# Exploring a nanobody interface with ferrous iron transport protein A

The surface this nanobody covers on ferrous iron transport protein A, from Eggerthellaceae, is mostly loop, including a long N-terminal stretch. Helices add a phenylalanine, a leucine and an arginine, and several other charged side chains lie nearby.

Target sequence: MVAKDSSVGASMPQVPLAFLESGRRGVVVKVRGRDEQRRHLENLGFVAGAPVGVASHVAGDLIVEVKGTRVALSREAALKVVVAAG

Starting nanobody (VHH): QVQLVESGGGMVQPGGSLRLSCAASGFTFSSYEMSWVRRAPGKGPEWVSYIDSSGTDILYADSVKGRFTISRDNAKNTLYLQMNSLKPEDTALYYCARHDKRRGGPAYWGQGTQVTVSS

Folding the sequences together gives this model.
């Protein structure tokens, strides 16, 4: 059975940032994970309440806008950023 | 032609268990990340769980963590969701979803299987 609908138009309450399509925006809910990677992501601006946008997906990695700056994230890192999709 | 066929839904009482299955065909299943997505009556889709292509990187929504277990069998082209300690708020149509590399998130899903948890 072929799916009739892409997830583009559907609003999901909370998802990993890696799941947002190019051009979509969200608000950070939290960053998962432990230790240095979590702190690093928070230092880059991925903190609760921060608006974020996905500029592009490149081979599974993301270019993301946060704090007015474009940041390159691996898919692994972007999977740890939980957003409320808008 | 991509096909995803969900099964294993049904009616259970709170605290019960169900095991959902998703038979995949029409694509190289072992090359794709997969998710379970659910849609409760009158609500939009809610992502439930994610598993990468090899089965080693797994994520859960906070609402199901500790109660649900996602798994896959790449030799059988099958995705699973073991659901334990079911609650009335788990009542939904559950979809097996394939991720799209260009779009990042779940992009294709079947017709779903109904799970109803009622006392």
């Amino acid at each position: 059975m072929v799916a009739k609908d892409s997830s583009v138009g559907a609003s999901m309450p909370q998802v990993p940032l890696a799941f947002l399509e190019s051009g979509r925006r969200g608000v950070v809910v939290k960053v998962r994970g432990r230790d240095e990677q979590r702190r690093h992501l928070e230092n880059l601006g991925f903190v609760a309440g921060a608006p974020v946008g996905v500029a592009s997906h490149v081979a599974g990695d993301l270019i993301v806008e946060v704090k007015g700056t474009r940041v390159a994230l691996s898919r692994e890192a972007a999977l740890k950023v939980v957003v409320a999709a808008g | 032609q991509v096909q995803l066929v969900e099964s294993g839904g049904g009616m259970v009482q709170p605290g019960g268990s169900l095991r959902l299955s998703c038979a995949a065909s029409g694509f190289t299943f072992s090359s794709y990340e997969m998710s379970w997505v659910r849609r409760a009556p009158g609500k939009g889709p809610e992502w439930v769980s994610y598993i990468d292509s090899s089965g080693t990187d797994i994520l859960y929504a906070d609402s199901v963590k500790g109660r649900f277990t996602i798994s896959r069998d790449n030799a059988k082209n099958t995705l699973y969701l073991q659901m334990n300690s079911l609650k009335p708020e788990d009542t939904a149509l559950y979809y097996c979803a394939r991720h799209d590399k260009r779009r990042g998130g779940p992009a294709y899903w079947g017709q779903g299987t109904q799970v109803t948890v009622s006392s």

Every structure and outcome here comes from computation, and none has been measured in a lab. Residues are numbered sequentially along each chain, without an antibody numbering scheme. Each design is compared with the parent sequence, meaning the best one so far, and its mutations carry forward only if it does better.

## Leu59 to Phe

With Leu59 changed to Phe in CDR2, the nanobody is predicted to bind worse. Leucine rests against target Leu79, whereas phenylalanine lies against target Arg32. The larger ring seems to give up a well-matched hydrophobic pairing.

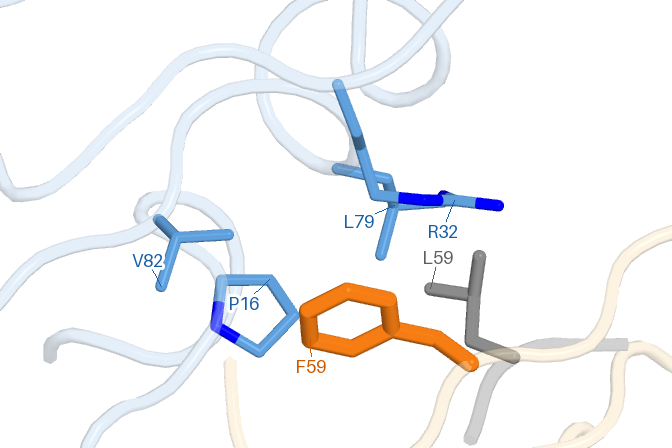
Leu59 to Phe, with the old side chain in gray, the new one in orange, and target Pro16, Arg32, Leu79 and Val82 in blue. The close-ups each come from a single predicted structure, whose polar contacts are dashed; the text goes by what most predictions agree on, which may be fewer bonds.

## Ser35 to Arg

Ser35 to Arg, in CDR1, is predicted to be severely damaging. The small serine only grazes target Phe19, and with arginine the nanobody cannot be placed reliably. A long, charged side chain probably fits poorly beside that ring.

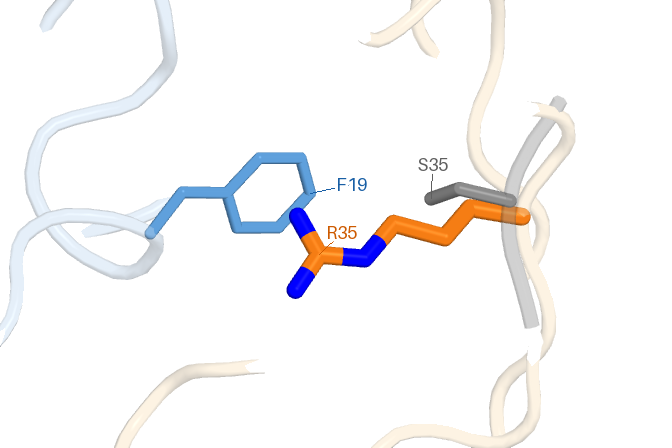
Ser35 to Arg beside target Phe19.

## Glu33 to Gln

Computed binding goes down when CDR1's Glu33 becomes Gln. Glutamate lies against target Arg75 and forms a salt bridge with it, while glutamine makes a hydrogen bond instead. The two are similar in size, which points to the lost charge as the cause.

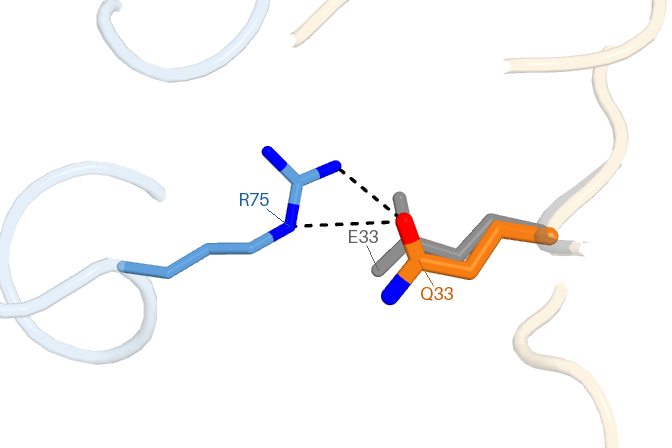
Glu33 to Gln beside target Arg75.

## Ala107 to Gly

Ala107 to Gly, in CDR3, is predicted to be tolerated without benefit, so alanine stays. It just brushes target Asp5, and glycine makes no lasting contact. The methyl group apparently contributes little.

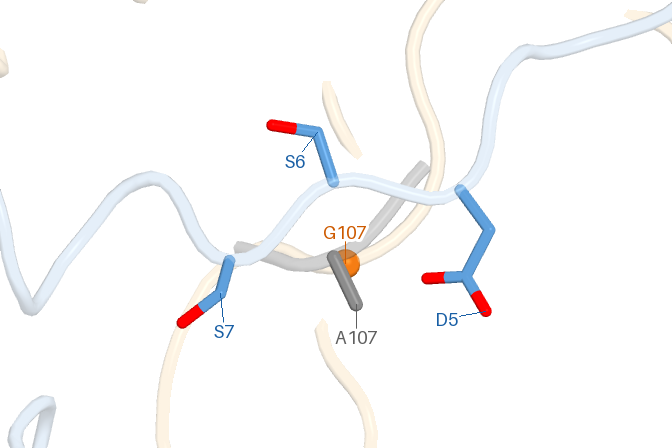
Ala107 to Gly with target Asp5, Ser6 and Ser7.

## His99 to Val

The predicted effect of His99 to Val in CDR3 is negative. Histidine sits against target Phe19, but the shorter valine scarcely reaches that ring or target Arg75. Binder Lys101 gains contact with Arg75, apparently too little to compensate.

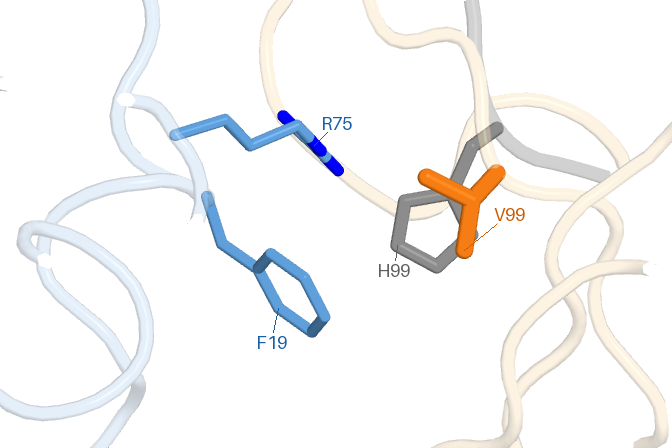
His99 to Val with target Phe19 and Arg75.

## Arg103 to Phe

Mutating Arg103 to Phe in CDR3 lowers computed binding. Arginine lies along target Glu21 and pairs with its charge. Phenylalanine cannot form that salt bridge and only skims target Phe19 and Glu21, so it seems to offer little in exchange.

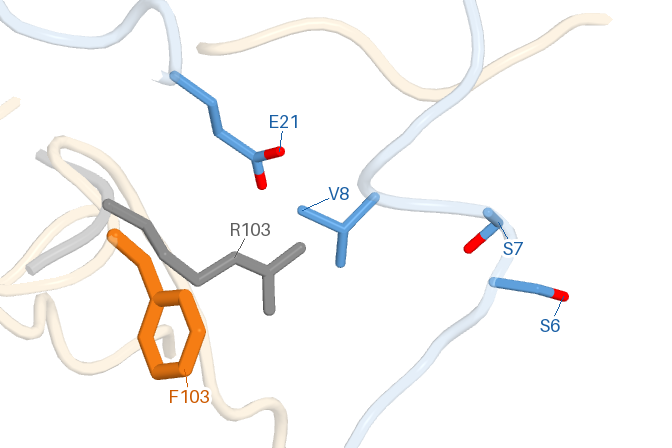
Arg103 to Phe with target Ser6, Ser7, Val8 and Glu21.

## Ser35 to Glu

Ser35 to Glu has a strongly negative predicted effect. Serine's light touch on target Phe19 gives way to a complex with no dependable arrangement. Since both charges fail at this CDR1 position, the likely problem is added bulk or the burial of any charge.

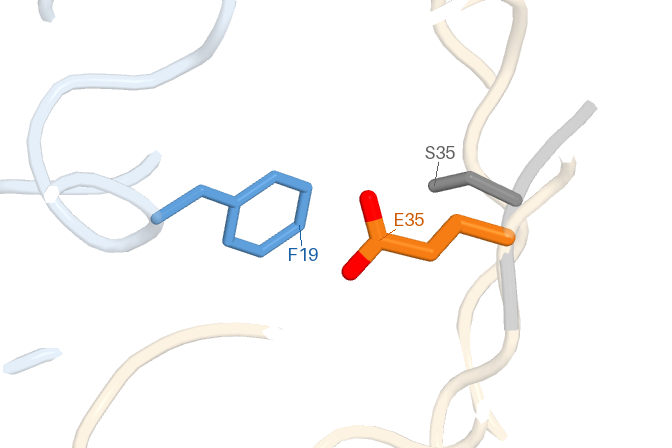
Ser35 to Glu beside target Phe19.

## Leu59 to Ala

Leu59 to Ala is predicted to be damaging. Alanine loses the contact with target Leu79 and only grazes target Arg32, although binder Trp109 gains contact with target Ser6. A methyl group is probably too short to do leucine's job.

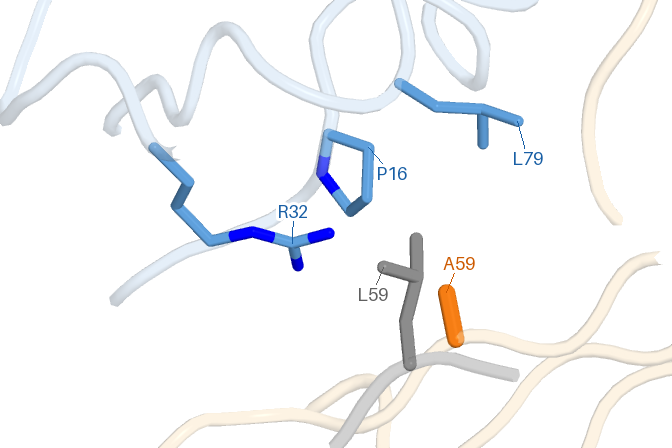
Leu59 to Ala with target Pro16, Arg32 and Leu79.

## Tyr50 to Glu, Gly104 to Trp and Tyr108 to Leu

This design combines Tyr50 to Glu in CDR2 with Gly104 to Trp and Tyr108 to Leu in CDR3, and computed binding goes down sharply. In the parent sequence, Tyr50 covers target Phe19 and Leu79, the Gly104 backbone hydrogen-bonds to target Arg75, and Tyr108 meets target Ala3.

The variant has no trustworthy binding geometry. A charge on the hydrophobic patch or a bulky ring in place of flexible glycine could be responsible, but the effects cannot be separated here.

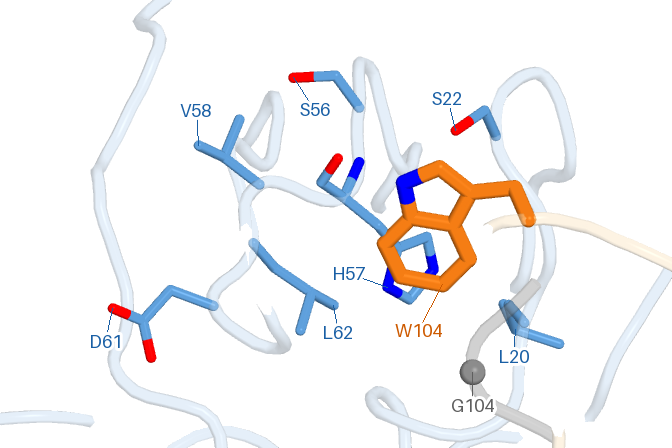
Gly104 to Trp, laid onto the parent's pose, with target residues including Leu20, Ser22, His57 and Leu62.

## Leu59 to Ser

The Leu59 to Ser design is predicted to bind far worse. Where leucine meets target Leu79, serine yields no reliable complex to inspect. Alongside phenylalanine and alanine, this suggests that the position needs both the size and the hydrophobic character of leucine.

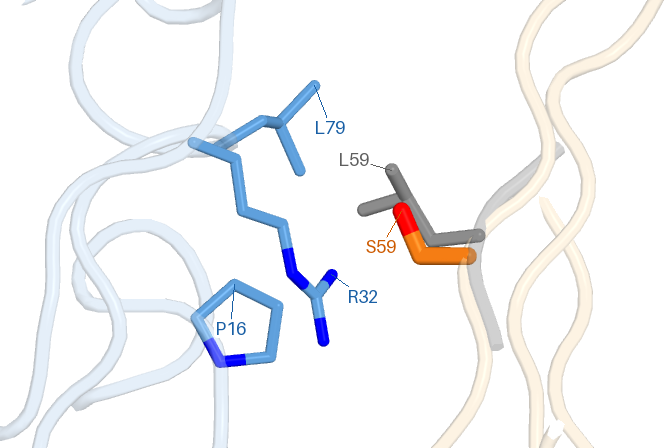
Leu59 to Ser with target Pro16, Arg32 and Leu79.

## Asp57 to Thr

Asp57 to Thr, in CDR2, is predicted to be advantageous and joins the parent sequence. Both residues make only glancing contact with target Leu79, so the contacts do not explain the gain. A neutral side chain may simply suit that nonpolar neighbor better.

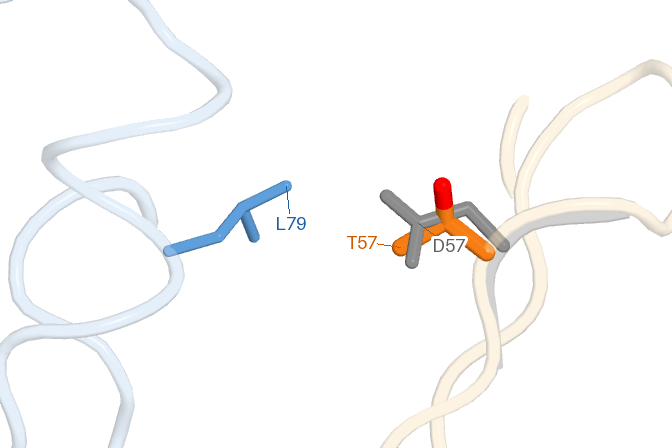
Asp57 to Thr beside target Leu79.

## Arg103 to Lys

Computed binding holds about level with Arg103 to Lys, and arginine is retained. Lysine loses the salt bridge to target Glu21 but lies against that residue, and makes a backbone hydrogen bond to target His57. It also approaches the like charge of target Lys4. These gains and losses may cancel.

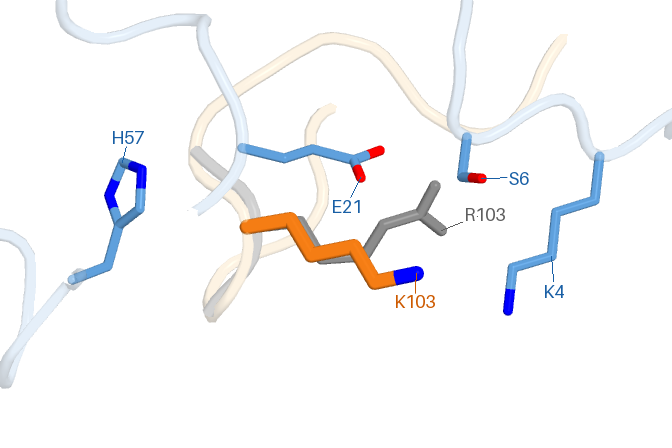
Arg103 to Lys with target Lys4, Ser6, Glu21 and His57.

## Tyr108 to Leu

On its own, Tyr108 to Leu has a neutral predicted effect and is not kept. Tyrosine touches target Val2 in the current parent sequence, while leucine touches target Lys4. This tolerance suggests that the earlier triple mutant suffered mainly from its changes at positions 50 or 104.

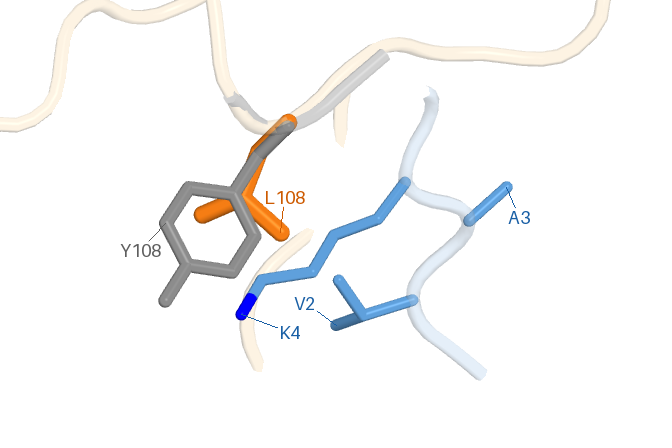
Tyr108 to Leu with target Val2, Ala3 and Lys4.

## Ser31 to Asn

Ser31 to Asn, in CDR1, leaves computed binding essentially unchanged. Neither residue engages the target consistently. Binder Arg103 gains a salt bridge with target Asp5 without any overall benefit, and the parent sequence keeps serine.

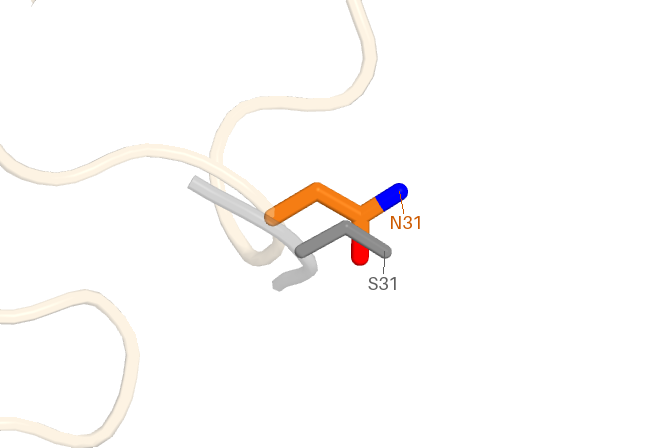
Ser31 to Asn, with no target residue close enough to draw.

## Ala107 to Tyr

Computed binding goes up with Ala107 to Tyr, which is carried forward alongside Thr57. Alanine has no persistent contact in the current parent sequence. Tyrosine rests on target Gly9, and its backbone hydrogen-bonds to the backbone of target Ser6.

Elsewhere, binder Val2 gains a backbone hydrogen bond with target Ala3, and binder Leu4 settles against the same residue. Binder Arg103 switches its salt bridge from target Glu21 to Asp5, while binder Tyr108 leaves target Val2. The benefit plausibly comes from a better hold on the target's N-terminal stretch.

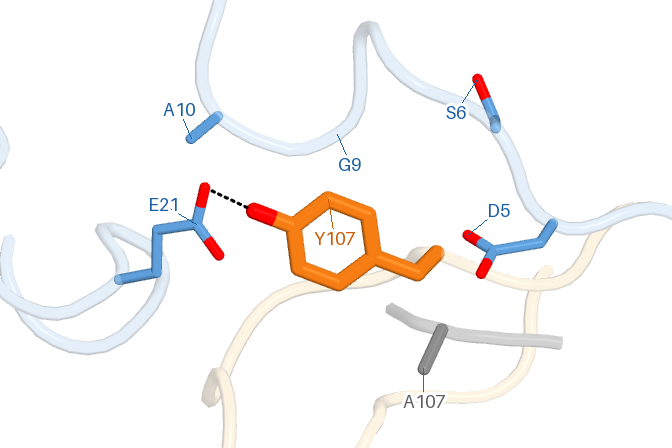
Ala107 to Tyr with target Asp5, Ser6, Gly9, Ala10 and Glu21.

## His99 to Trp, Pro106 to Tyr and Tyr108 to Trp

Together, the CDR3 mutations His99 to Trp, Pro106 to Tyr and Tyr108 to Trp are predicted to be highly damaging. In the parent sequence, His99 and Pro106 both press on target Phe19, and Tyr108 contacts target Asp5. The variant finds no convincing placement. Larger rings may overcrowd Phe19, though no single mutation can be blamed.

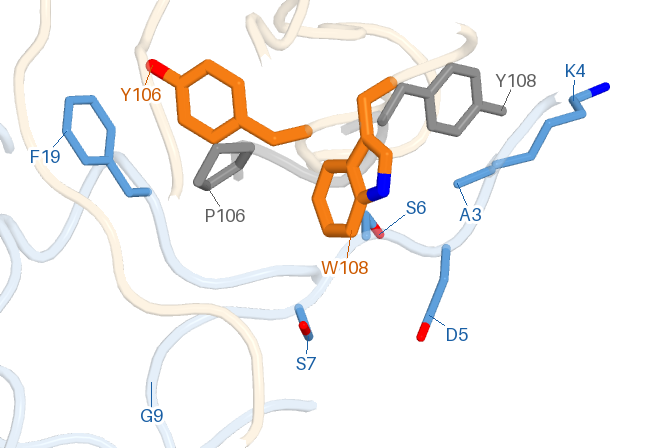
Pro106 to Tyr and Tyr108 to Trp with target Ala3 through Ser7, Gly9 and Phe19.

## Ser53 to Pro, Pro106 to Met and Tyr108 to Trp

With Ser53 to Pro in CDR2, plus Pro106 to Met and Tyr108 to Trp in CDR3, the design is predicted to bind better, and all three are kept. Position 53 has no stable target contact before or after. Met106 preserves proline's contact with target Phe19, reaches target Met12 and Ser7, and makes backbone hydrogen bonds with Ser7. Where Tyr108 touches target Asp5, Trp108 spans Asp5 through Ser7 and pairs its backbone with those of target Lys4 and Asp5.

The nanobody also shifts. Its Pro45 meets target Ala10 and its Lys101 meets target Gly60 and Arg75, while its own N-terminal residues let go of target Met1 and Ala3. Closer pairing of CDR3 with the target's N-terminal stretch may explain the gain, but the credit belongs to the three mutations as a group.

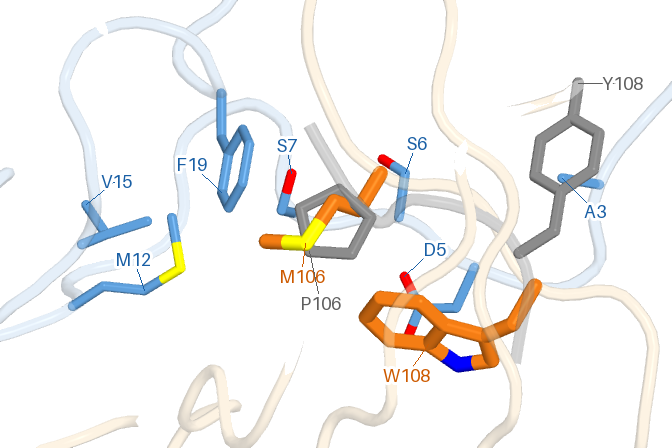
Pro106 to Met and Tyr108 to Trp with target residues including Asp5, Ser6, Ser7, Met12 and Phe19.

## What this target wants from a binder

The best design carries Ser53 to Pro, Asp57 to Thr, Pro106 to Met, Ala107 to Tyr and Tyr108 to Trp. It is predicted to bind far better than the starting nanobody, with a confidently modelled interface.

Final sequence: QVQLVESGGGMVQPGGSLRLSCAASGFTFSSYEMSWVRRAPGKGPEWVSYIDPSGTTILYADSVKGRFTISRDNAKNTLYLQMNSLKPEDTALYYCARHDKRRGGMYWWGQGTQVTVSS

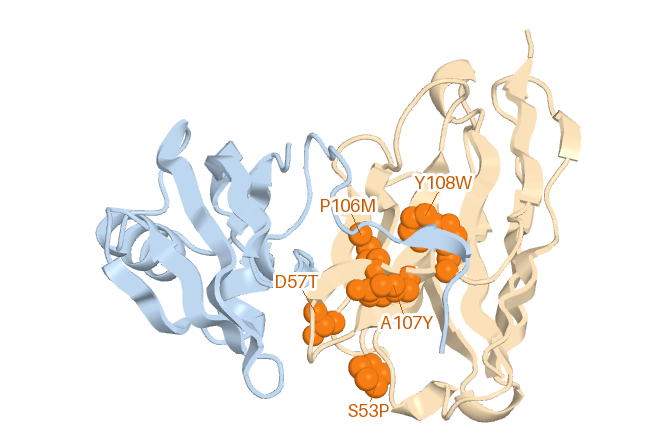
The final complex, with the target in pale blue, the binder in pale orange and the side chains that differ from the start as orange spheres.

The predictions favor a snug, uncharged cover over target Phe19 and Leu79, supplied by binder Trp47, Tyr50, Leu59, His99 and Met106. Around this patch they prefer a medium-sized aliphatic side chain at 59, histidine's ring over valine at 99, a small serine at 35, and threonine over aspartate at 57.

They also favor a negative charge at binder position 33, facing target Arg75, and a long, positive side chain at 103. Binder Asp62 forms modelled salt bridges with target Lys30 and Arg32, though no mutation tests them. Along the target's N-terminal stretch, the favored arrangement is a CDR3 that pairs backbone to backbone, with tyrosine at 107 and, as part of a combined change, methionine at 106 and tryptophan at 108.

The models argue against large charged residues at 35, against phenylalanine, alanine or serine at 59, and against removing the charge at 33 or 103. Combinations that bring an acid or several bulkier rings up to target Phe19 are also predicted to bind much worse.